Designing a minibinder against redox-active disulfide protein 2

The target was bacterial redox-active disulfide protein 2.

Target sequence: MSLFNHGKKKEETSSRCCGNCDATGMAKAEHEKTEGARIKILGSGCAKCNQLEAATKAALEQLGMDTAIDHITDFSQIAAYGVMSTPALVVDGKVVSYGKVLRTEEVLKILQRVR

Starting binder sequence: SRLLREIRRTLRKIERMSAKAVKRESKKLRRIMFRNIRKMERMGIPIKKPKRMVKELYRELKENPDMDAQDVKETFILQMLVFMIAVMRHLANN

Co-folded model of the target and the binder:
């Protein structure tokens, strides 16, 4: 039982990997912002996130745009965008909506400005 | 930094709690988050956005008592991570 009191856990080692977020983790998160699909959805993959993804795909299809969407589920990466709640919609590295599920027509208006 | 250690400790606690427990303890967690915000303010860290985050979450919980417990837990985790990043950036620049 004395081993429990030392507080040496695998989680602390994992936290040390996250502890490198002072430089390396933040750089990794910034790198992820500029890679992959033009359209990203931030969130854990819950029902709200899936609804936003469906609305966004519908809007992309209606505009004849590439329907590729990257769904970012890692909380450290999501937090690096500075969003305060999920789901969030990101277009070309810029957060255009957070904390709500946009309808297809709302996404259309956003996408028409950045075509 | 003592504040960074407090934030990390709170984040680990929330991660280990069940979603129902986080929702049940939301008022206590909100008080901890406001305490962290006051400490961030004393360090000179911009608090306008963090403060708005906590107020908005609390308003949503009051207005939506049936809010999914897992969504509540994930929002607390995300907000604590935003606090942690803000403190780390401040320390790196000062």
């Amino acid at each position: 039982m004395s081993l429990f009191n030392h507080g040496k856990k695998k989680e602390e080692t994992s936290s040390r990997c996250c502890g490198n977020c002072d430089a390396t983790g933040m750089a990794k998160a910034e790198h992820e912002k500029t890679e992959g699909a033009r359209i990203k959805i931030l969130g854990s993959g819950c029902a709200k996130c899936n609804q936003l993804e469906a609305a966004t795909k519908a809007a992309l299809e209606q505009l004849g745009m590439d329907t590729a969407i990257d769904h970012i589920t890692d909380f450290s990466q999501i937090a690096a965008y500075g969003v305060m709640s999920t789901p969030a919609l990101v277009v070309d590295g810029k957060v255009v909506s957070y904390g709500k599920v946009l309808r297809t027509e709302e996404v259309l208006k956003i996408l028409q400005r950045v075509r | 930094s003592r504040l960074l250690r407090e934030i990390r400790r709170t984040l680990r606690k929330i991660e280990r709690m069940s979603a129902k427990a986080v929702k049940r303890e939301s008022k206590k967690l909100r008080r901890i988050m406001f305490r962290n915000i006051r400490k961030m303010e004393r360090m000179g860290i911009p608090i306008k956005k963090p403060k708005r985050m906590v107020k908005e979450l609390y308003r949503e919980l009051k207005e939506n008592p049936d809010m999914d417990a897992q969504d509540v837990k994930e929002t607390f985790i995300l907000q604590m991570l935003v606090f942690m990043i803000a403190v780390m950036r401040h320390l790196a620049n000062n």

All structures and effects described here came from computational prediction, and none was confirmed by experiment.

Step 1 made the change K49E in helix 3 of the binder, where Lys49 had no consistent contact with the target. Affinity was expected to stay about the same, so the starting design remained the incumbent, the best design so far and the basis for the next change. Glu49 only grazed target Met84 and Tyr98. Elsewhere, a salt bridge between binder Asp71 and target Lys48 disappeared at no evident cost.

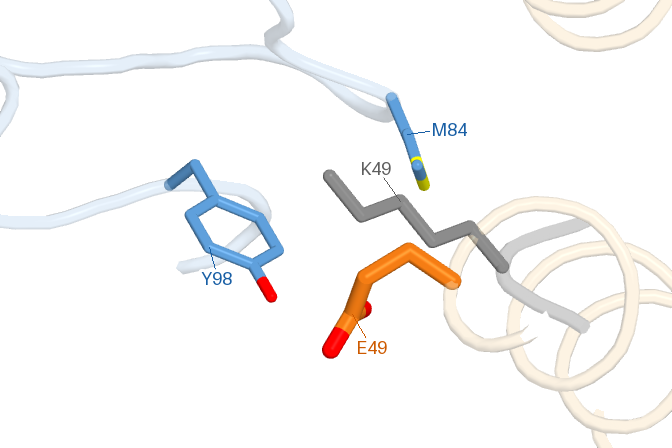
K49E is shown with the old side chain in gray, the new one in orange, and target Met84 and Tyr98 in blue. These views use one predicted model apiece and draw its polar contacts as dashes; some don't hold up in repeat predictions, and the text doesn't count them.

Step 2, D71M, replaced the helix 4 aspartate that paired with target Lys48. The change was expected to reduce affinity and was dropped. The binder could no longer be placed with confidence. Since step 1 had lost the same salt bridge harmlessly, the trouble may have lain in putting a hydrophobic side chain at a polar spot.

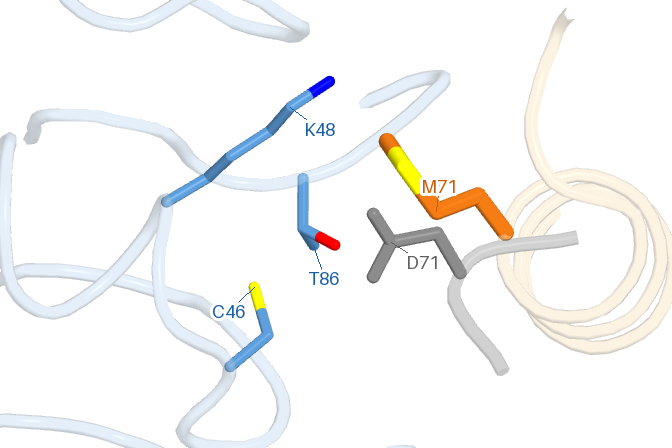
D71M is shown with target Cys46, Lys48 and Thr86.

In step 3, R89K exchanged one positive residue for another in helix 4, where Arg89 formed a salt bridge with target Glu30. Predicted affinity hardly moved, and the incumbent stayed. Lys89 found no lasting partner, while binder Ile85 gained contact with target Ala80. The bridge to Glu30 probably contributed little.

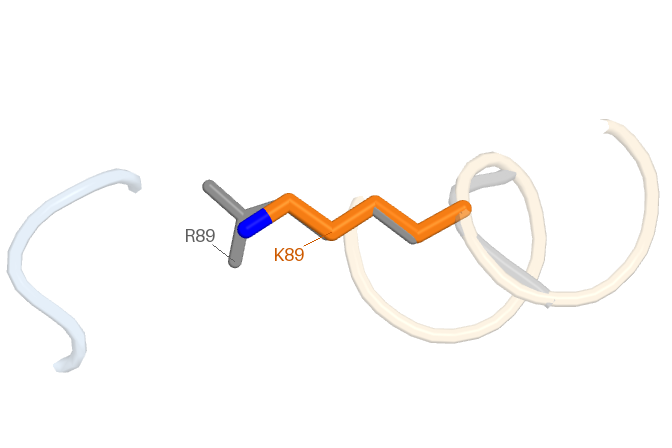
R89K is shown with the old binder overlaid on the new pose and no target residue near enough to draw.

Step 4 tried R12T in helix 1, at an arginine with no regular partner on the target. No real effect on affinity was expected, and the change was not kept. Thr12 was similarly unengaged, although binder Ile85 again picked up target Ala80.

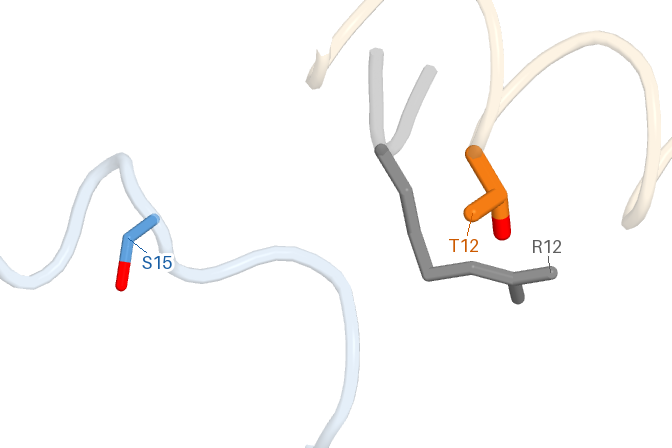
R12T is shown with target Ser15.

Step 5, K62E, reversed the charge of a helix 3 lysine that lay outside the interface. This left expected affinity about level and the incumbent in place. Glu62 did not engage the target either, which likely explained the indifference to charge.

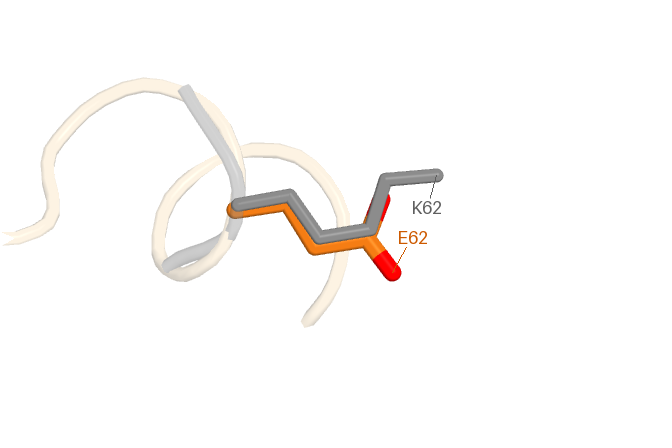
K62E is shown with the old binder superimposed on the new pose and no target residue within drawing range.

Step 6 introduced L78F in helix 4, where the leucine nestled among target Ile78, Ala79, Met84 and Ser85. The substitution was expected to reduce affinity greatly and was rejected. No reliable binding arrangement emerged. A plausible reading was that this hollow suited a branched aliphatic side chain but could not take a larger, rigid ring.

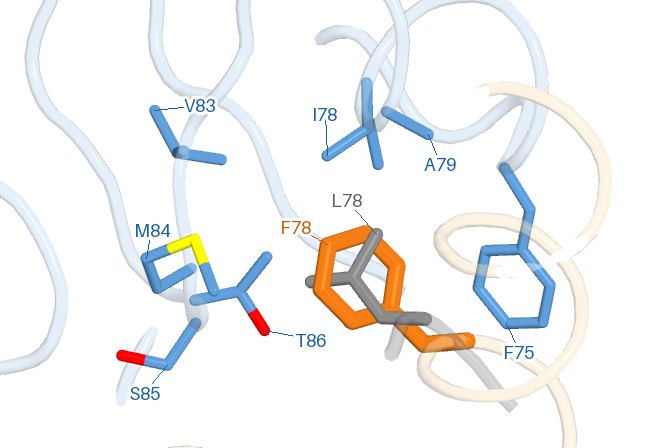
L78F is shown amid target residues including Phe75, Ile78, Ala79, Met84 and Ser85.

Step 7, V82F, enlarged a helix 4 valine that rested against target Ala79. Affinity was predicted to be essentially unchanged, so valine stayed. Phe82 lay against target Gly82 instead, apparently trading one small contact for another of similar worth.

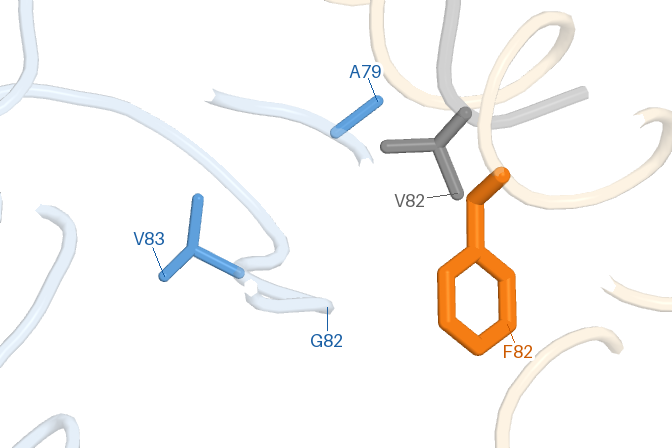
V82F is shown with target Ala79, Gly82 and Val83.

In step 8, I77D put a carboxylate in helix 4 where isoleucine had leaned on target Phe75. A large reduction in affinity was expected, and the change was discarded. The prediction gave no trustworthy placement of the binder. Aspartate presumably removed hydrophobic cover from the ring and brought a charge that was costly to bury.

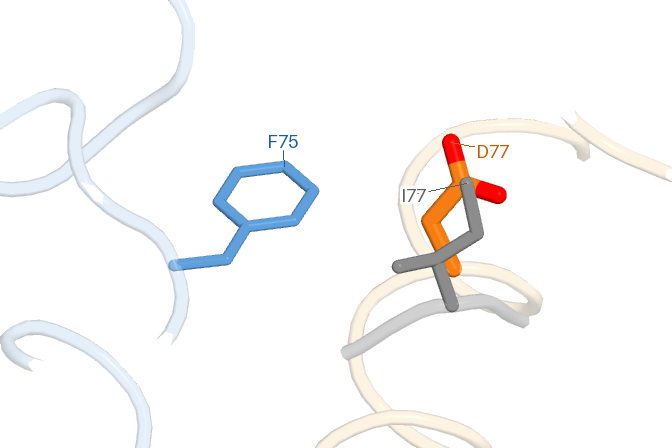
I77D is shown with target Phe75.

Step 9 made E74R in helix 4, where the glutamate hydrogen-bonded to target Ser44 and lay against target Phe75. This was expected to reduce affinity, so Glu74 was retained. The position of the binder became uncertain. Arginine could not accept a hydrogen bond as glutamate had, and its length or positive charge may also have fitted poorly.

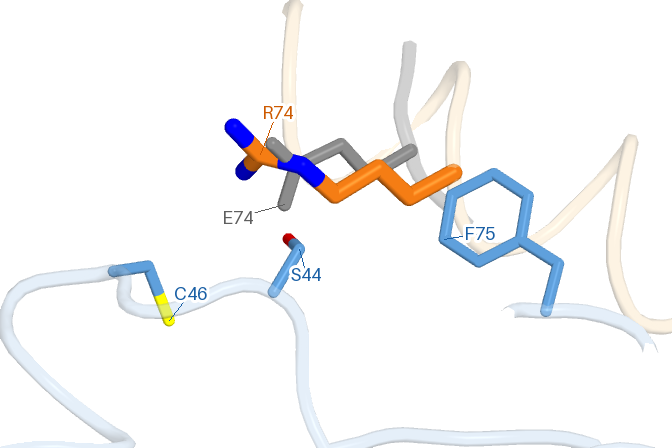
E74R is shown with target Ser44, Cys46 and Phe75.

Step 10, I85W, replaced a helix 4 isoleucine that touched target Ala79. Expected affinity remained much as before, as did the incumbent. Trp85 reached target Met26 and Ala80. Binder Glu15 and Leu81 gained contacts with target Cys18 and Cys21, respectively, while binder Met88 exchanged target Cys21 for Ala23. There seemed to be room for bulk here, but the added contacts brought no clear benefit.

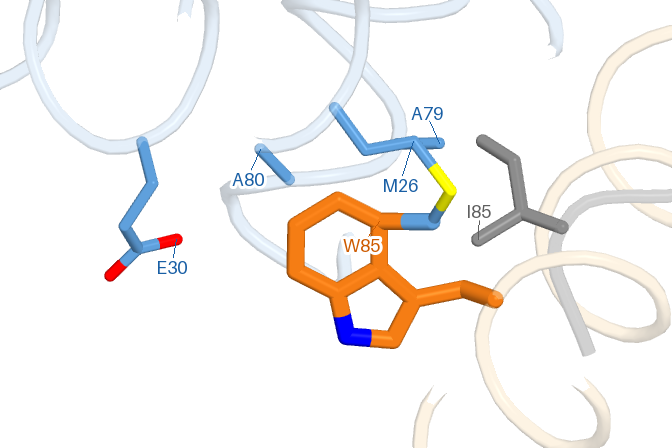
I85W is shown with target Met26, Glu30, Ala79 and Ala80.

Step 11 made P50S in helix 3, at a proline with no consistent target contact. The change was expected to enhance affinity greatly, and this design became the incumbent. Ser50 itself only brushed target Met84, but its neighbors engaged: binder Met53 met target Tyr98, binder Val54 met target Met84, and binder Glu56 hydrogen-bonded to Tyr98. The bridge from binder Asp71 to target Lys48 was lost. Replacing proline, with its constrained ring and missing backbone NH, probably let helix 3 settle against the target.

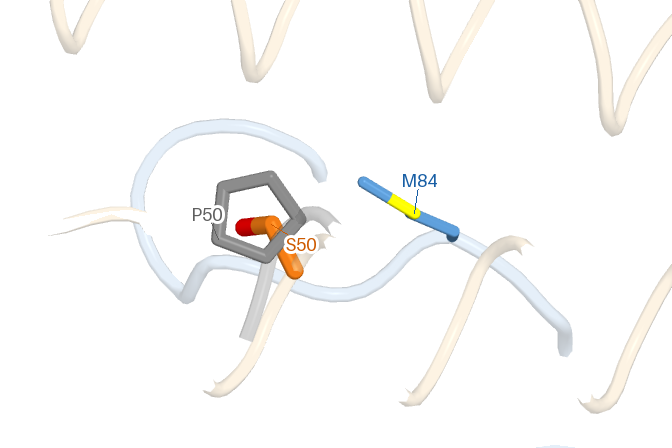
P50S is shown with target Met84, with the old binder overlaid on the new pose.

Step 12, built on the Ser50 design, used I77V to shorten the helix 4 side chain touching target Phe75. Little difference in affinity was expected, and isoleucine was kept. Val77 still reached the ring. Together with step 8, this suggested that hydrophobic character mattered more here than exact size.

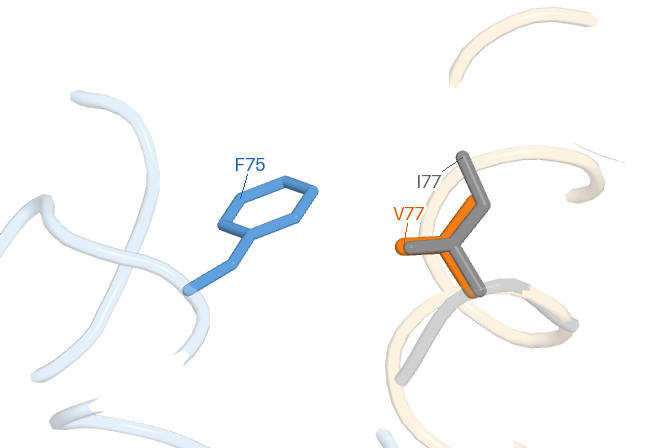
I77V is shown with target Phe75.

Step 13 tried V82W in helix 4, where the valine now contacted target Ala79, Gly82 and Met84. Tryptophan was expected to reduce affinity and was not adopted. It kept only the Gly82 contact, and the binder shifted. Binder Val54 and Phe83 left target Met84, and binder Glu56 lost its bond to target Tyr98. A new hydrogen bond from binder Lys49 to the target Gly82 backbone and the restored Asp71 salt bridge did not compensate. The bulky ring likely pushed the binder off its seat around Met84.

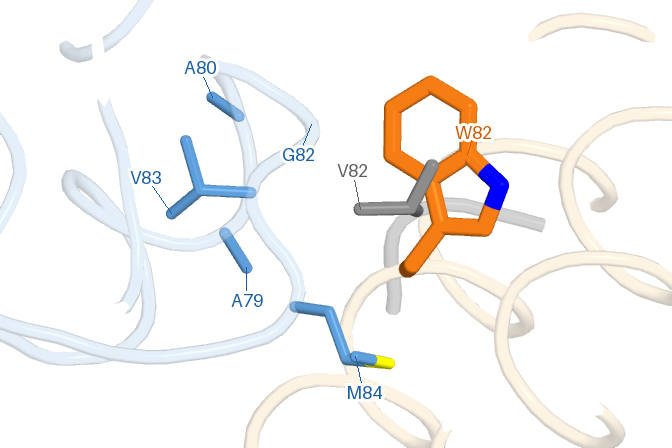
V82W is shown with target Ala79, Ala80, Gly82, Val83 and Met84.

In step 14, R89H replaced the helix 4 arginine that paired with target Glu30 but also sat near the like charge of target Lys33. The predicted effect on affinity was negligible, and the incumbent held. His89 made no persistent contact, and binder Asp71 regained its bridge to target Lys48. As in step 3, the arginine appeared dispensable, perhaps because repulsion partly offset its attraction.

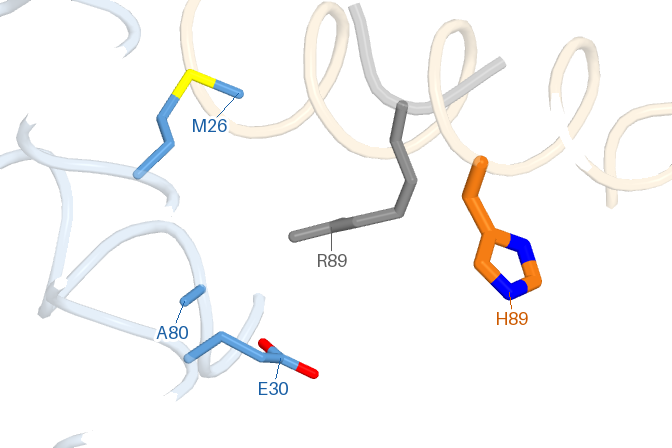
R89H is shown with target Met26, Glu30 and Ala80.

Step 15, S50M, lengthened the helix 3 residue that lightly touched target Met84. It was expected to reduce affinity sharply, so serine stayed. Met50 made fuller contact with Met84, but binder Val54 lost that residue and binder Glu56 lost its bond to target Tyr98. With both proline and methionine faring worse than serine, this position seemed to need a small residue that let the helix approach.

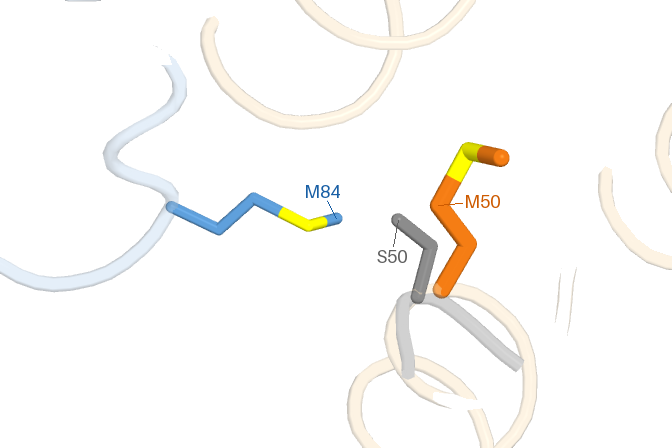
S50M is shown with target Met84, with the old binder superimposed on the new pose.

Step 16 made Q79F in helix 4, where glutamine lay alongside target Met84. Reduced affinity was expected, and the change was set aside. Phe79 still touched Met84, but binder Val54 and Phe83 no longer did. The ring may have crowded out other side chains sharing that methionine.

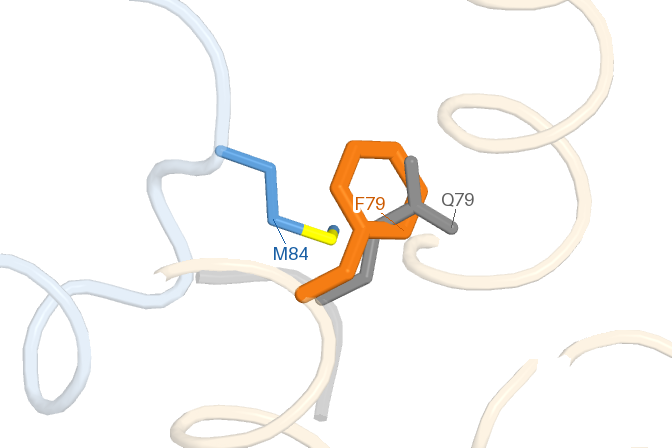
Q79F is shown with target Met84.

Step 17, T75K, altered a helix 4 threonine in glancing contact with target Met84. The lysine was expected to reduce affinity and was not carried forward. It made no stable target contact, and binder Val54 again parted from Met84. A long, charged side chain possibly disturbed the edge of this hydrophobic cluster.

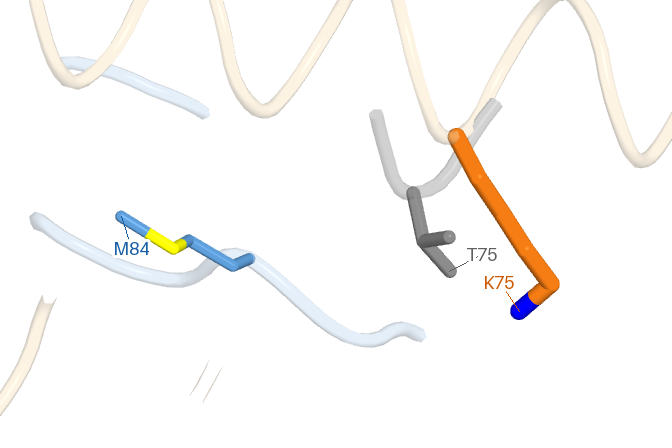
T75K is shown with target Met84.

Step 18 introduced M53Q in helix 3, where methionine rested on target Met84 and Tyr98. A large enhancement of affinity was expected, and the design, now carrying Ser50 and Gln53, became the incumbent. Gln53 preserved both contacts and added hydrogen bonds to the backbone of target Gly82 and Met84. Its similar length likely maintained the fit, while its amide satisfied backbone groups that methionine could not.

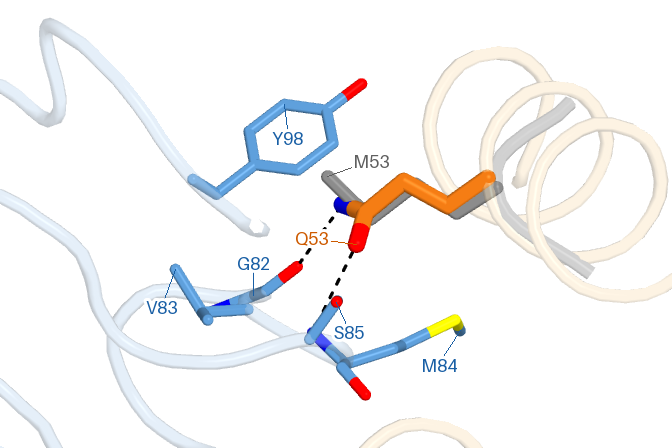
M53Q is shown with target Gly82, Val83, Met84, Ser85 and Tyr98.

Step 19 applied Q79F to this new incumbent, in which Gln79 of helix 4 still touched target Met84. Here the change was expected to reduce affinity greatly, and it was rejected. Phe79 kept the Met84 contact and no other losses appeared, so the contacts did not explain the drop.

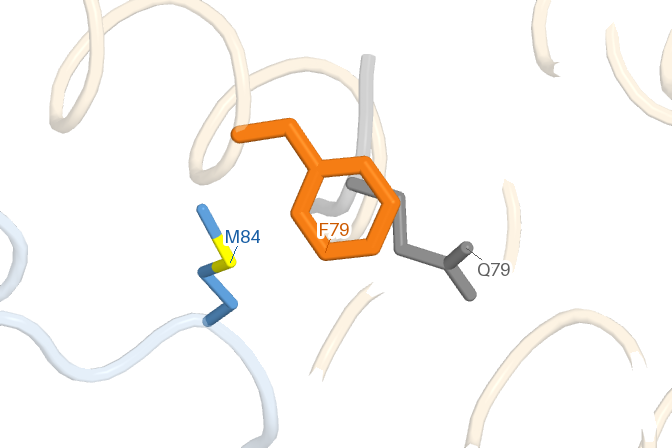
Q79F is shown in the Gln53 design with target Met84.

The best design overall carried P50S and M53Q. It had a confidently modelled interface and was expected to have far higher affinity than the starting binder.

Final binder sequence: SRLLREIRRTLRKIERMSAKAVKRESKKLRRIMFRNIRKMERMGIPIKKSKRQVKELYRELKENPDMDAQDVKETFILQMLVFMIAVMRHLANN

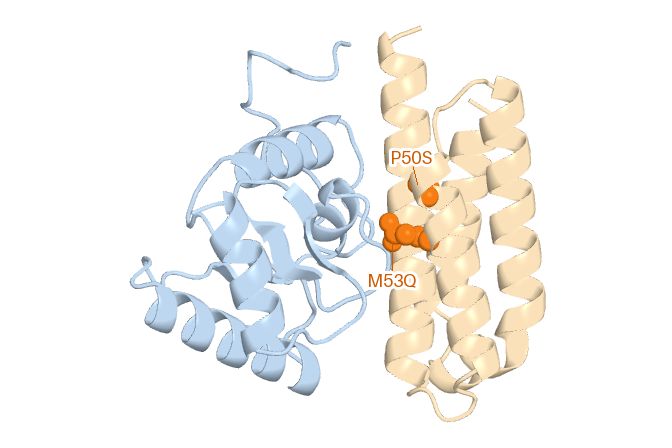
The whole final complex is shown with the target in pale blue, the binder in pale orange, and the side chains changed by P50S and M53Q as orange spheres.

The predictions favored a binder that surrounded target Met84 using helices 3 and 4. Binder Gln53, Val54, Leu57, Leu78, Gln79, Val82 and Phe83 all shared that methionine. Along helix 4, Glu74, Ile77, Leu78 and Leu81 covered target Phe75, while binder Leu81, Val82 and Ile85 covered target Ala79. In helix 3, the preferred residues were a small serine at position 50 and a glutamine at 53 that could bond to the target backbone, with Glu56 bonding to target Tyr98. In helix 4, they were glutamate at 74, a branched hydrophobic residue at 77, leucine at 78 and glutamine at 79, with a compact valine sufficient at 82.

The predictions disfavored bulk around target Met84, namely methionine at binder position 50, phenylalanine at 78 or 79, and tryptophan at 82. They also argued against proline at 50, methionine at 71, arginine at 74, lysine at 75 and aspartate at 77. The outlying salt bridges and the extra contacts near position 85 seemed to matter little. The expected gains came from a closer fit of helix 3 and from hydrogen bonds added without sacrificing that fit.